The binder covered a stretch of β-sheet on holo-[acyl-carrier-protein] synthase from Helicobacter, a surface where exposed hydrophobic side chains lie next to small polar ones.

Target sequence: MIGIDIVSIARIEKCVKRFKMKFLERFLSPSEIVLCKDKSSSIAGFFALKEACSKALQVGIGKELSFLDIKISKSPKNAPLITLSKEKMDYFNIQSLSASISHDAGFAIAVVVVSSSNE

The starting design, a 92-residue helical minibinder: SEEEFLRRLKELARRAQALKKAGDEEGLEELEDEVQELMKEIARYVKGAPARRKARFFLKAYILILRSPPERDLEEILRELEKAFNEFIAEQ

This is the structural model for those sequences.
């Protein structure tokens, strides 16, 4: 399964300017906000990543999967890592998750690849 | 096939430029969905490519197809798209 989402960095920047912490708190945990280091490009990347994850799992953000159920961290080489709780991993039959974020020309893209036992 | 995927990417680029020149915003939204569906098909075809390489190519293709200005030369867009696609496919 694969999910793709592309987000305008300028749009994210406008939201951050208008709603500040309220905007970030809708989809990022405190630790994830710190990881973004106040950069709109990073915030856009994390937003795209959580949207791409929900698309890869074929659900919308809602009752089955909230933004905060999707947990983002960084590897030692600064690559994005995603995971869910063990309960959600089992619910969606997830064996592995891989993710990448890229930025170019004012946009962020995220790609999430899900390996599932549900083949 | 790889040739078929490239032909489909180029067709989407031609349609995008025509829709931009016509100011057809609804057509462009629909085309964006078609681009993303084709990206998913390509991603399944090159299953072994890591997510990082897929993300780089798909962002390049997205920008070339959907975010090139309407006045940008179509042949330049098609050439850049073909180069990016061939580079992506050539990596194991």
């Amino acid at each position: 399964m694969i999910g793709i989402d592309i987000v305008s960095i300028a749009r994210i920047e406008k939201c951050v300017k208008r709603f500040k912490m309220k905007f970030l708190e809708r989809f990022l945990s405190p630790s994830e906000i710190v990881l973004c280091k106040d950069k709109s490009s990073s915030i856009a990347g994390f937003f795209a990543l959580k949207e791409a994850c929900s698309k890869a799992l074929q659900v919308g953000i809602g009752k089955e999967l909230s933004f905060l159920d999707i947990k983002i961290s960084k590897s030692p080489k600064n690559a994005p890592l995603i995971t869910l709780s063990k309960e959600k991993m089992d619910y969606f039959n997830i064996q592995s998750l891989s993710a990448s974020i890229s930025h170019d020309a004012g946009f962020a893209i995220a790609v999430v690849v899900v390996s599932s036992s549900n083949e | 096939s790889e040739e078929e995927f490239l032909r489909r990417l180029k067709e989407l680029a031609r349609r995008a430029q025509a829709l931009k020149k016509a100011g057809d915003e609804e057509g462009l939204e629909e085309l964006e969905d078609e681009v993303q569906e084709l990206m998913k098909e390509i991603a399944r075809y090159v299953k072994g490519a890591p997510a990082r390489r897929k993300a780089r190519f798909f962002l390049k293709a997205y920008i070339l197809i959907l975010r090139s200005p309407p006045e940008r030369d179509l042949e330049e867009i098609l050439r850049e798209l073909e180069k990016a696609f061939n580079e992506f496919i050539a990596e194991q």

From the binder's helix 2, K40 and A43 rested against target I2. Helix 3 ran along the sheet, placing A55 on target V111, F58 on I4, and L59 on I109 and the S102–D104 segment. Farther along, binder Y62 met target I6 and F107, I63 met D104 and A105, and R67 lay against F107.

Every structure and effect on binding here was computed, not measured. Each step edited the template, meaning the best design up to that point, and was compared with it.

## Step 1: K40→R

K40→R was evaluated for its effect on binding, and the prediction was neutral. In helix 2, the lysine had leaned on target I2, whereas the arginine leaned on neighboring I4. Both have an aliphatic stem that can cover an isoleucine, so the exchange was probably an even one. The template kept K40.

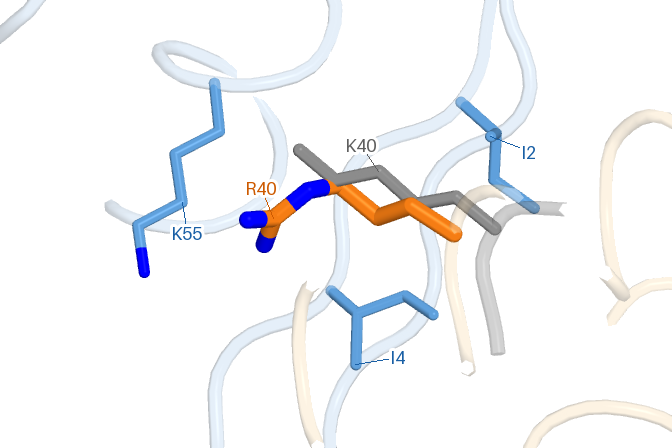
Binder K40→R beside target I2, I4 and K55, with the old side chain gray, the new one orange and target residues blue. Each close-up shows one of several predicted models, with close polar atoms joined by dashes; the text goes by what most predictions agree on, which may be fewer bonds.

## Step 2: K40→H/R56→S/I63→N

For this binder, K40→H/R56→S/I63→N was predicted to hinder binding severely. The variant could not be placed reliably on the target. In the template, K40 touched target I2, R56 grazed S102, and I63 sat against D104 and A105. Shorter or more polar replacements may have given up that coverage, but their effects could not be separated. None was kept.

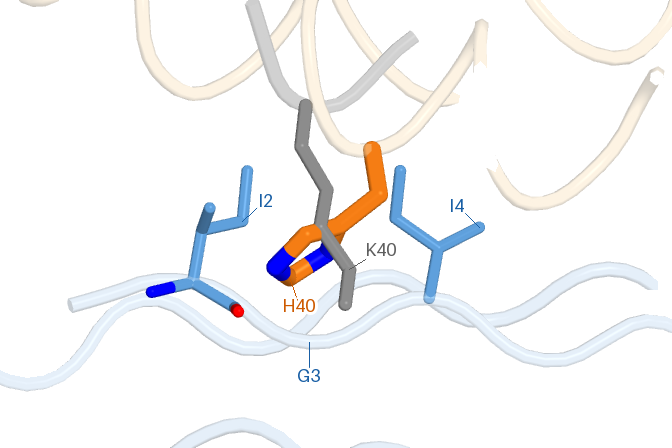
Binder K40→H near target I2, G3 and I4.

## Step 3: R44→E

The bottom line on R44→E was that predicted binding was essentially unaffected. The helix 2 arginine had no consistent contact, and the glutamate only brushed target I2. So peripheral a position apparently tolerated either charge. The template stayed as it was.

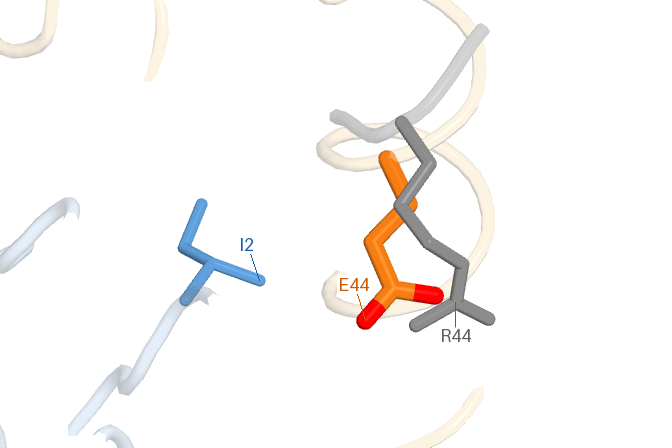
Binder R44→E beside target I2.

## Step 4: L59→A/R67→Q

For the L59→A/R67→Q variant, predicted affinity declined. Its binding mode was uncertain. Alanine lacks the reach that let L59 cover target S102, H103, D104 and I109, and glutamine offers F107 less surface than arginine did. Either loss could have mattered, and both edits were dropped.

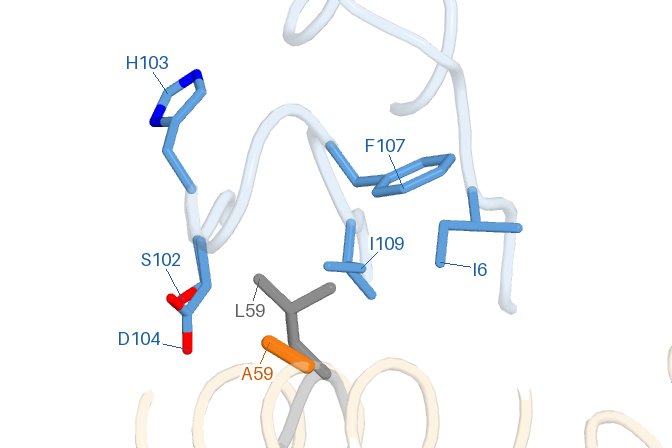
Binder L59→A amid target I6, S102, H103, D104, F107 and I109.

## Step 5: A55→V

With A55→V, the binder was predicted to bind more weakly than the template. No dependable complex emerged. The alanine's methyl group already reached target V111, which suggests that helix 3 ran too close to the sheet here to admit a branched side chain. A55 was retained.

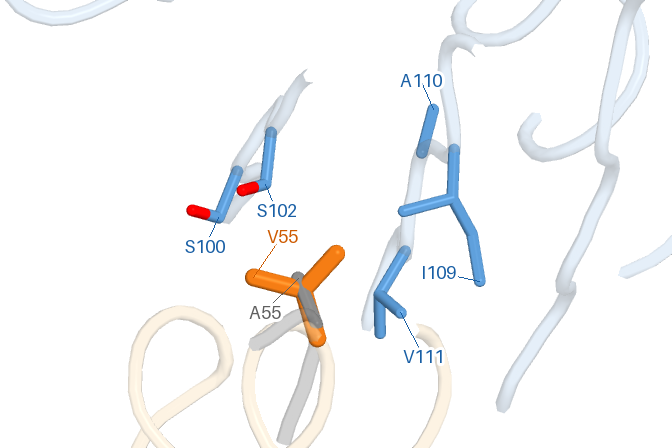
Binder A55→V facing target S100, S102, I109 and V111.

## Step 6: R67→H

The edit R67→H left computed binding about unchanged relative to the template. Histidine lay against target F107, as arginine had. Both offer a flat group to an aromatic ring, which may be all this end of helix 3 required. The template kept R67.

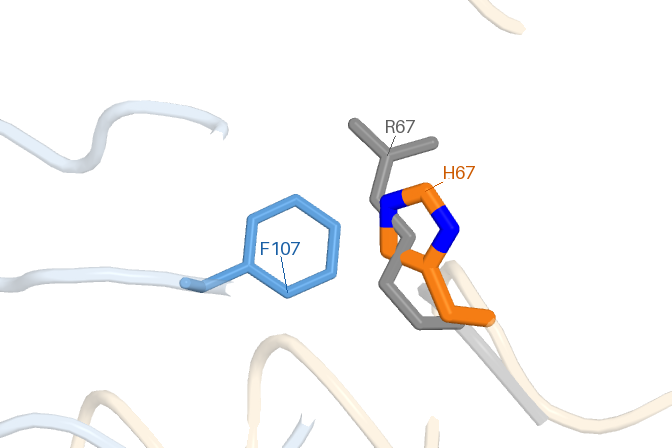
Binder R67→H beside target F107.

## Step 7: K47→A/A51→I/E91→Q

When K47→A/A51→I/E91→Q was evaluated, the prediction was strongly favorable. Early in helix 3, A51 had only skimmed target S98, A99, S100, V111 and V113, while isoleucine settled firmly against them. Small residues beside valines can form a shallow hollow suited to a branched hydrocarbon. Position 47, in a loop, and position 91, in helix 4, had no lasting contact before or after. I51 was thus the likeliest source of the gain, although it was not tested alone. All three edits entered the template.

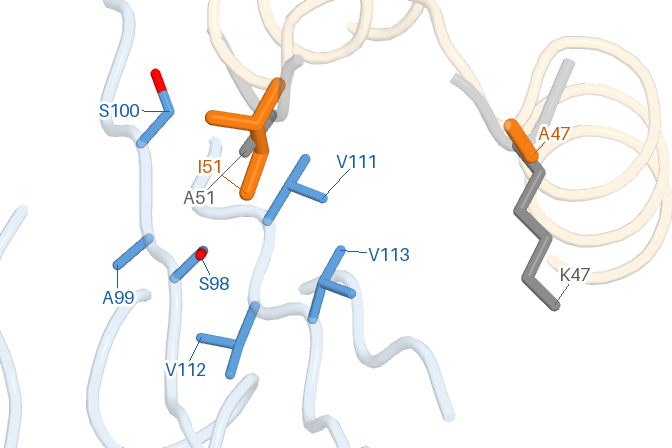
Binder A51→I and K47→A, with target S98, A99, S100, V111, V112 and V113.

## Step 8: M39→E/R52→P/R56→L

In the model, M39→E/R52→P/R56→L hindered binding badly. The variant found no convincing position on the target. The original residues made only light contacts, M39 with target I4, R52 with S100 and R56 with S102. Proline could have disturbed helix 3, and glutamate would bring a charge near hydrophobic I4, but neither explanation was tested separately. The edits were discarded.

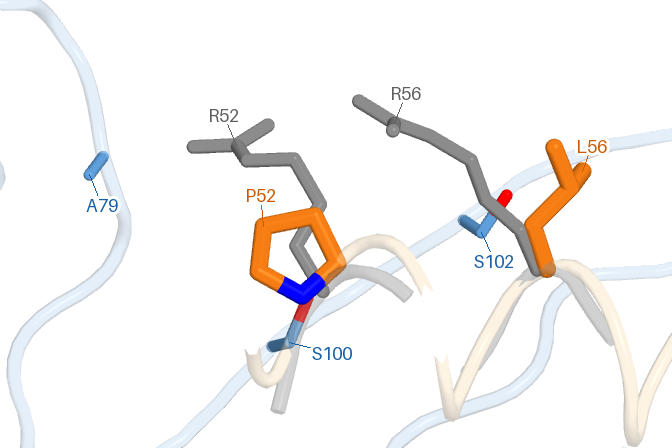
Binder R56→L and R52→P near target A79, S100 and S102, with the variant laid onto the template's pose.

## Step 9: R52→W

R52→W came down to poorer predicted binding. Tryptophan, like arginine, only grazed target S100, so the large ring found little to bury itself against. Binder I51 even gained a contact with target V112, and the contacts therefore did not explain the decline. R52 stayed.

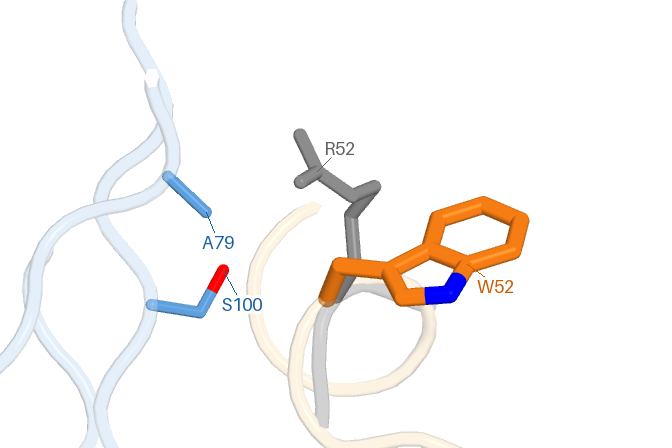
Binder R52→W near target A79 and S100.

## Step 10: K40→P/I51→L/L59→Q

For K40→P/I51→L/L59→Q, modelled affinity fell steeply. No trustworthy pose was obtained. Proline threatened helix 2 where K40 now rested on target I4, leucine changed the shape offered to V111 and V113, and glutamine put a polar group where L59 had met I109. With so much altered, leucine at 51 could not be judged individually. The template was unchanged.

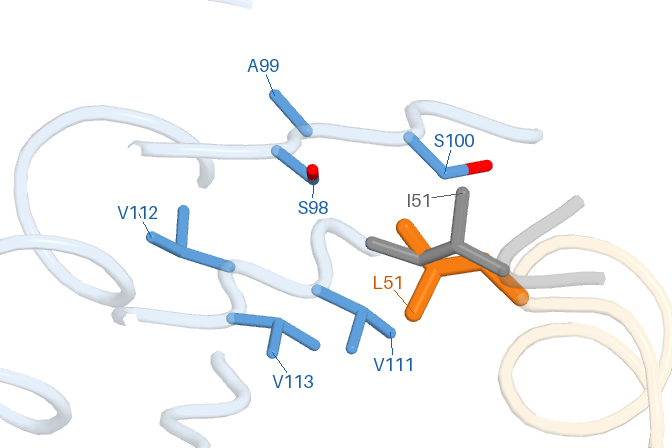
Binder I51→L over target S98, A99, S100, V111, V112 and V113.

## Step 11: L59→Y

The L59→Y binder was expected to bind far more weakly than the template. This edit alone left the docking unresolved. Leucine had fitted between target I109 and the S102–D104 segment, and a longer, rigid ring tipped with a hydroxyl probably could not be accommodated there. L59 remained.

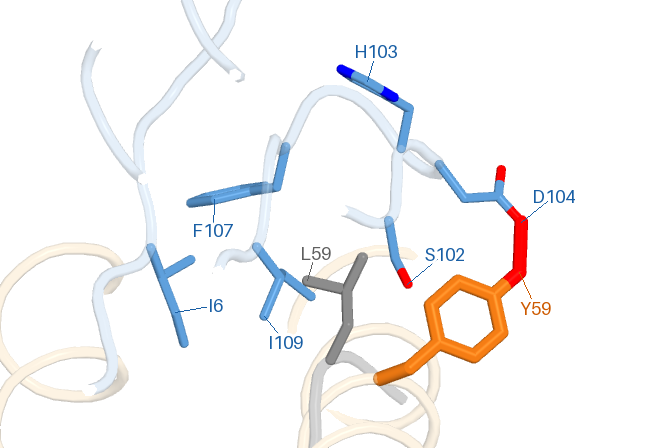
Binder L59→Y amid target I6, S102, H103, D104, F107 and I109.

## Step 12: K40→R/R52→I/F58→Y

The edits K40→R/R52→I/F58→Y greatly weakened predicted binding. The variant's placement was unreliable. K40→R had been neutral on the starting design, so suspicion fell mainly on the other two. Isoleucine replaced the arginine near target S100 with a residue less comfortable in water, while tyrosine added a hydroxyl to the ring lying on hydrophobic I4. None was carried forward.

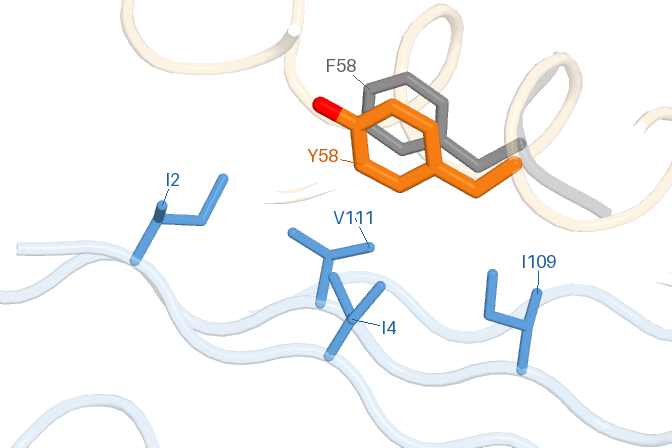
Binder F58→Y near target I2, I4, I109 and V111.

## Step 13: A43→I/I51→N/R56→A

On evaluation, A43→I/I51→N/R56→A drew a strongly unfavorable prediction. I43 pressed more firmly on target I2 than alanine had, A56 still brushed S102, and binder F58 gained contacts with I6 and I109. N51, however, exchanged the isoleucine's broad packing for a hydrogen bond to target S98. Uncovering V111 and V113 plausibly outweighed the additions, in keeping with step 7, though the other edits may have contributed. The template stood.

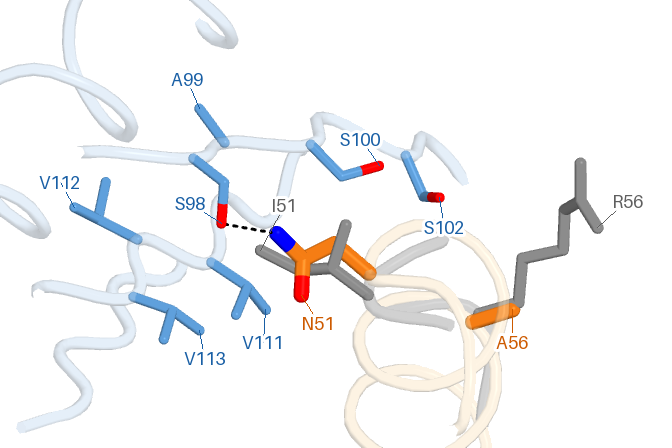
Binder I51→N and R56→A, with target S98, S100, S102, V111 and V113.

## Step 14: A55→H

For this binder, A55→H was computed to hinder binding severely. The model could not settle on a complex. In the template, alanine lay in light contact with target S100, S102, I109 and V111. Histidine, like valine earlier, presumably needed more room than that gap offered, and its ring was polar as well. A55 was kept.

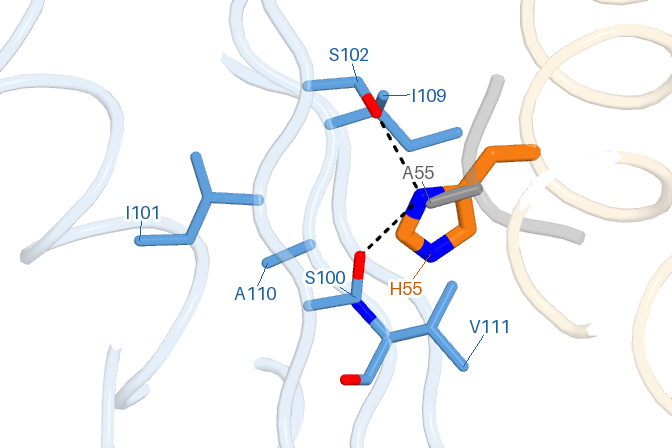
Binder A55→H facing target S100, S102, I109 and V111.

## Step 15: R44→E/A49→I

The upshot of R44→E/A49→I was improved predicted binding. Position 44 just reached target I2 both before and after, and position 49, in the loop preceding helix 3, had no persistent contact either way. Elsewhere, binder A43 closed onto target I2 and I51 added V112. A subtle reseating is possible, but the contacts gave no direct explanation. R44→E had been neutral on the starting design, which hints at I49 or the combination without establishing either. Both edits joined the template.

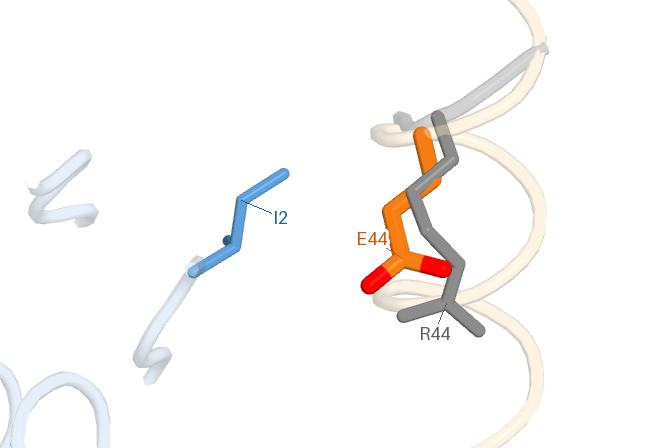
Binder R44→E next to target I2.

## Step 16: M39→S/I51→V/A55→I

Predicted affinity dropped sharply for the M39→S/I51→V/A55→I variant. It yielded no credible binding mode. Serine shortened the side chain near target I4, and valine trimmed the one covering the patch around V111 and V113. Isoleucine at 55 added bulk where valine and histidine had each been unfavorable alone, so crowding there could have been enough. All three edits were set aside.

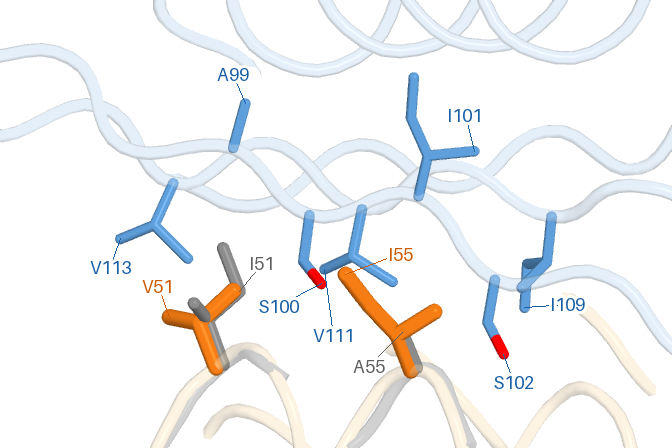
Binder I51→V and A55→I near target S100, S102, I109, V111 and V113, with the variant laid onto the template's pose.

## Step 17: Q36→I

With Q36→I, the binder was predicted to bind more strongly than the template. The helix 2 glutamine had only skimmed target I4 and K55, whereas isoleucine made solid contact with I4. Replacing an amide with hydrocarbon probably buried that residue better, alongside binder K40 and F58. The contacts gained in step 15, A43 with target I2 and I51 with V112, were lost, so neither appeared essential. I36 became part of the template.

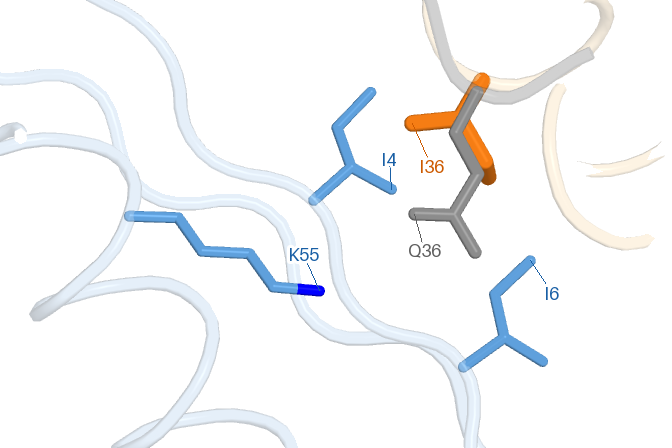
Binder Q36→I beside target I4, I6 and K55.

## Step 18: R56→N/L59→H

The pair R56→N/L59→H left computed binding much weaker than the template's. N56 hydrogen-bonded to target S102, which arginine had only grazed. H59 kept the leucine's contacts with H103, D104, F107 and I109, and added hydrogen bonds to the S102 side chain and the backbone of S102 and D104. Binder I63 shifted from target D104 to F107, while I51 gained V112 and A55 tightened on V111. This richer network did not explain the loss. Perhaps the new bonds failed to repay the cost of stripping water from polar groups. Neither edit was kept.

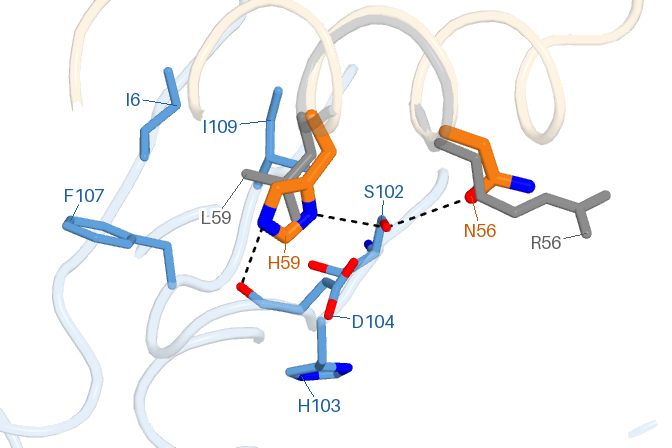
Binder L59→H and R56→N, with target S102, H103, D104, F107 and I109.

## The final design

The best design was the template from step 17, carrying Q36→I/R44→E/K47→A/A49→I/A51→I/E91→Q. It was predicted to bind far better than the start, with a confidently modelled interface.

Final sequence: SEEEFLRRLKELARRAQALKKAGDEEGLEELEDEVIELMKEIAEYVAGIPIRRKARFFLKAYILILRSPPERDLEEILRELEKAFNEFIAQQ

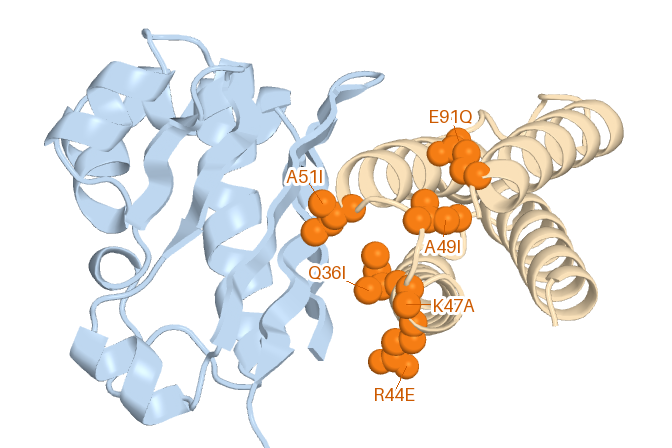
The whole final complex, with the target pale blue, the binder pale orange and side chains that differ from the start as orange spheres.

## What this target wants

The predictions favored hydrophobic side chains sized to their places on the sheet. On the binder, that meant isoleucine at 51 over target S98–S100, V111 and V113, isoleucine at 36 joining F58 on target I4, and leucine at 59 between I109 and the H103–D104 segment. Position 55 was best left as alanine, since every larger residue tried there came with poorer predicted binding.

Binder Y62 on target I6 and F107, and I63 on D104 and A105, completed the interface, though neither was probed alone. The edges looked more forgiving, accepting lysine or arginine at 40, either charge at 44, and arginine or histidine at 67.

The predictions argued against bulk at 55, tyrosine at 59 and tryptophan at 52. From combined edits only, they also cautioned against proline in the contacting helices and polar replacements at 51 or 59, even ones that formed new hydrogen bonds to the target's serines.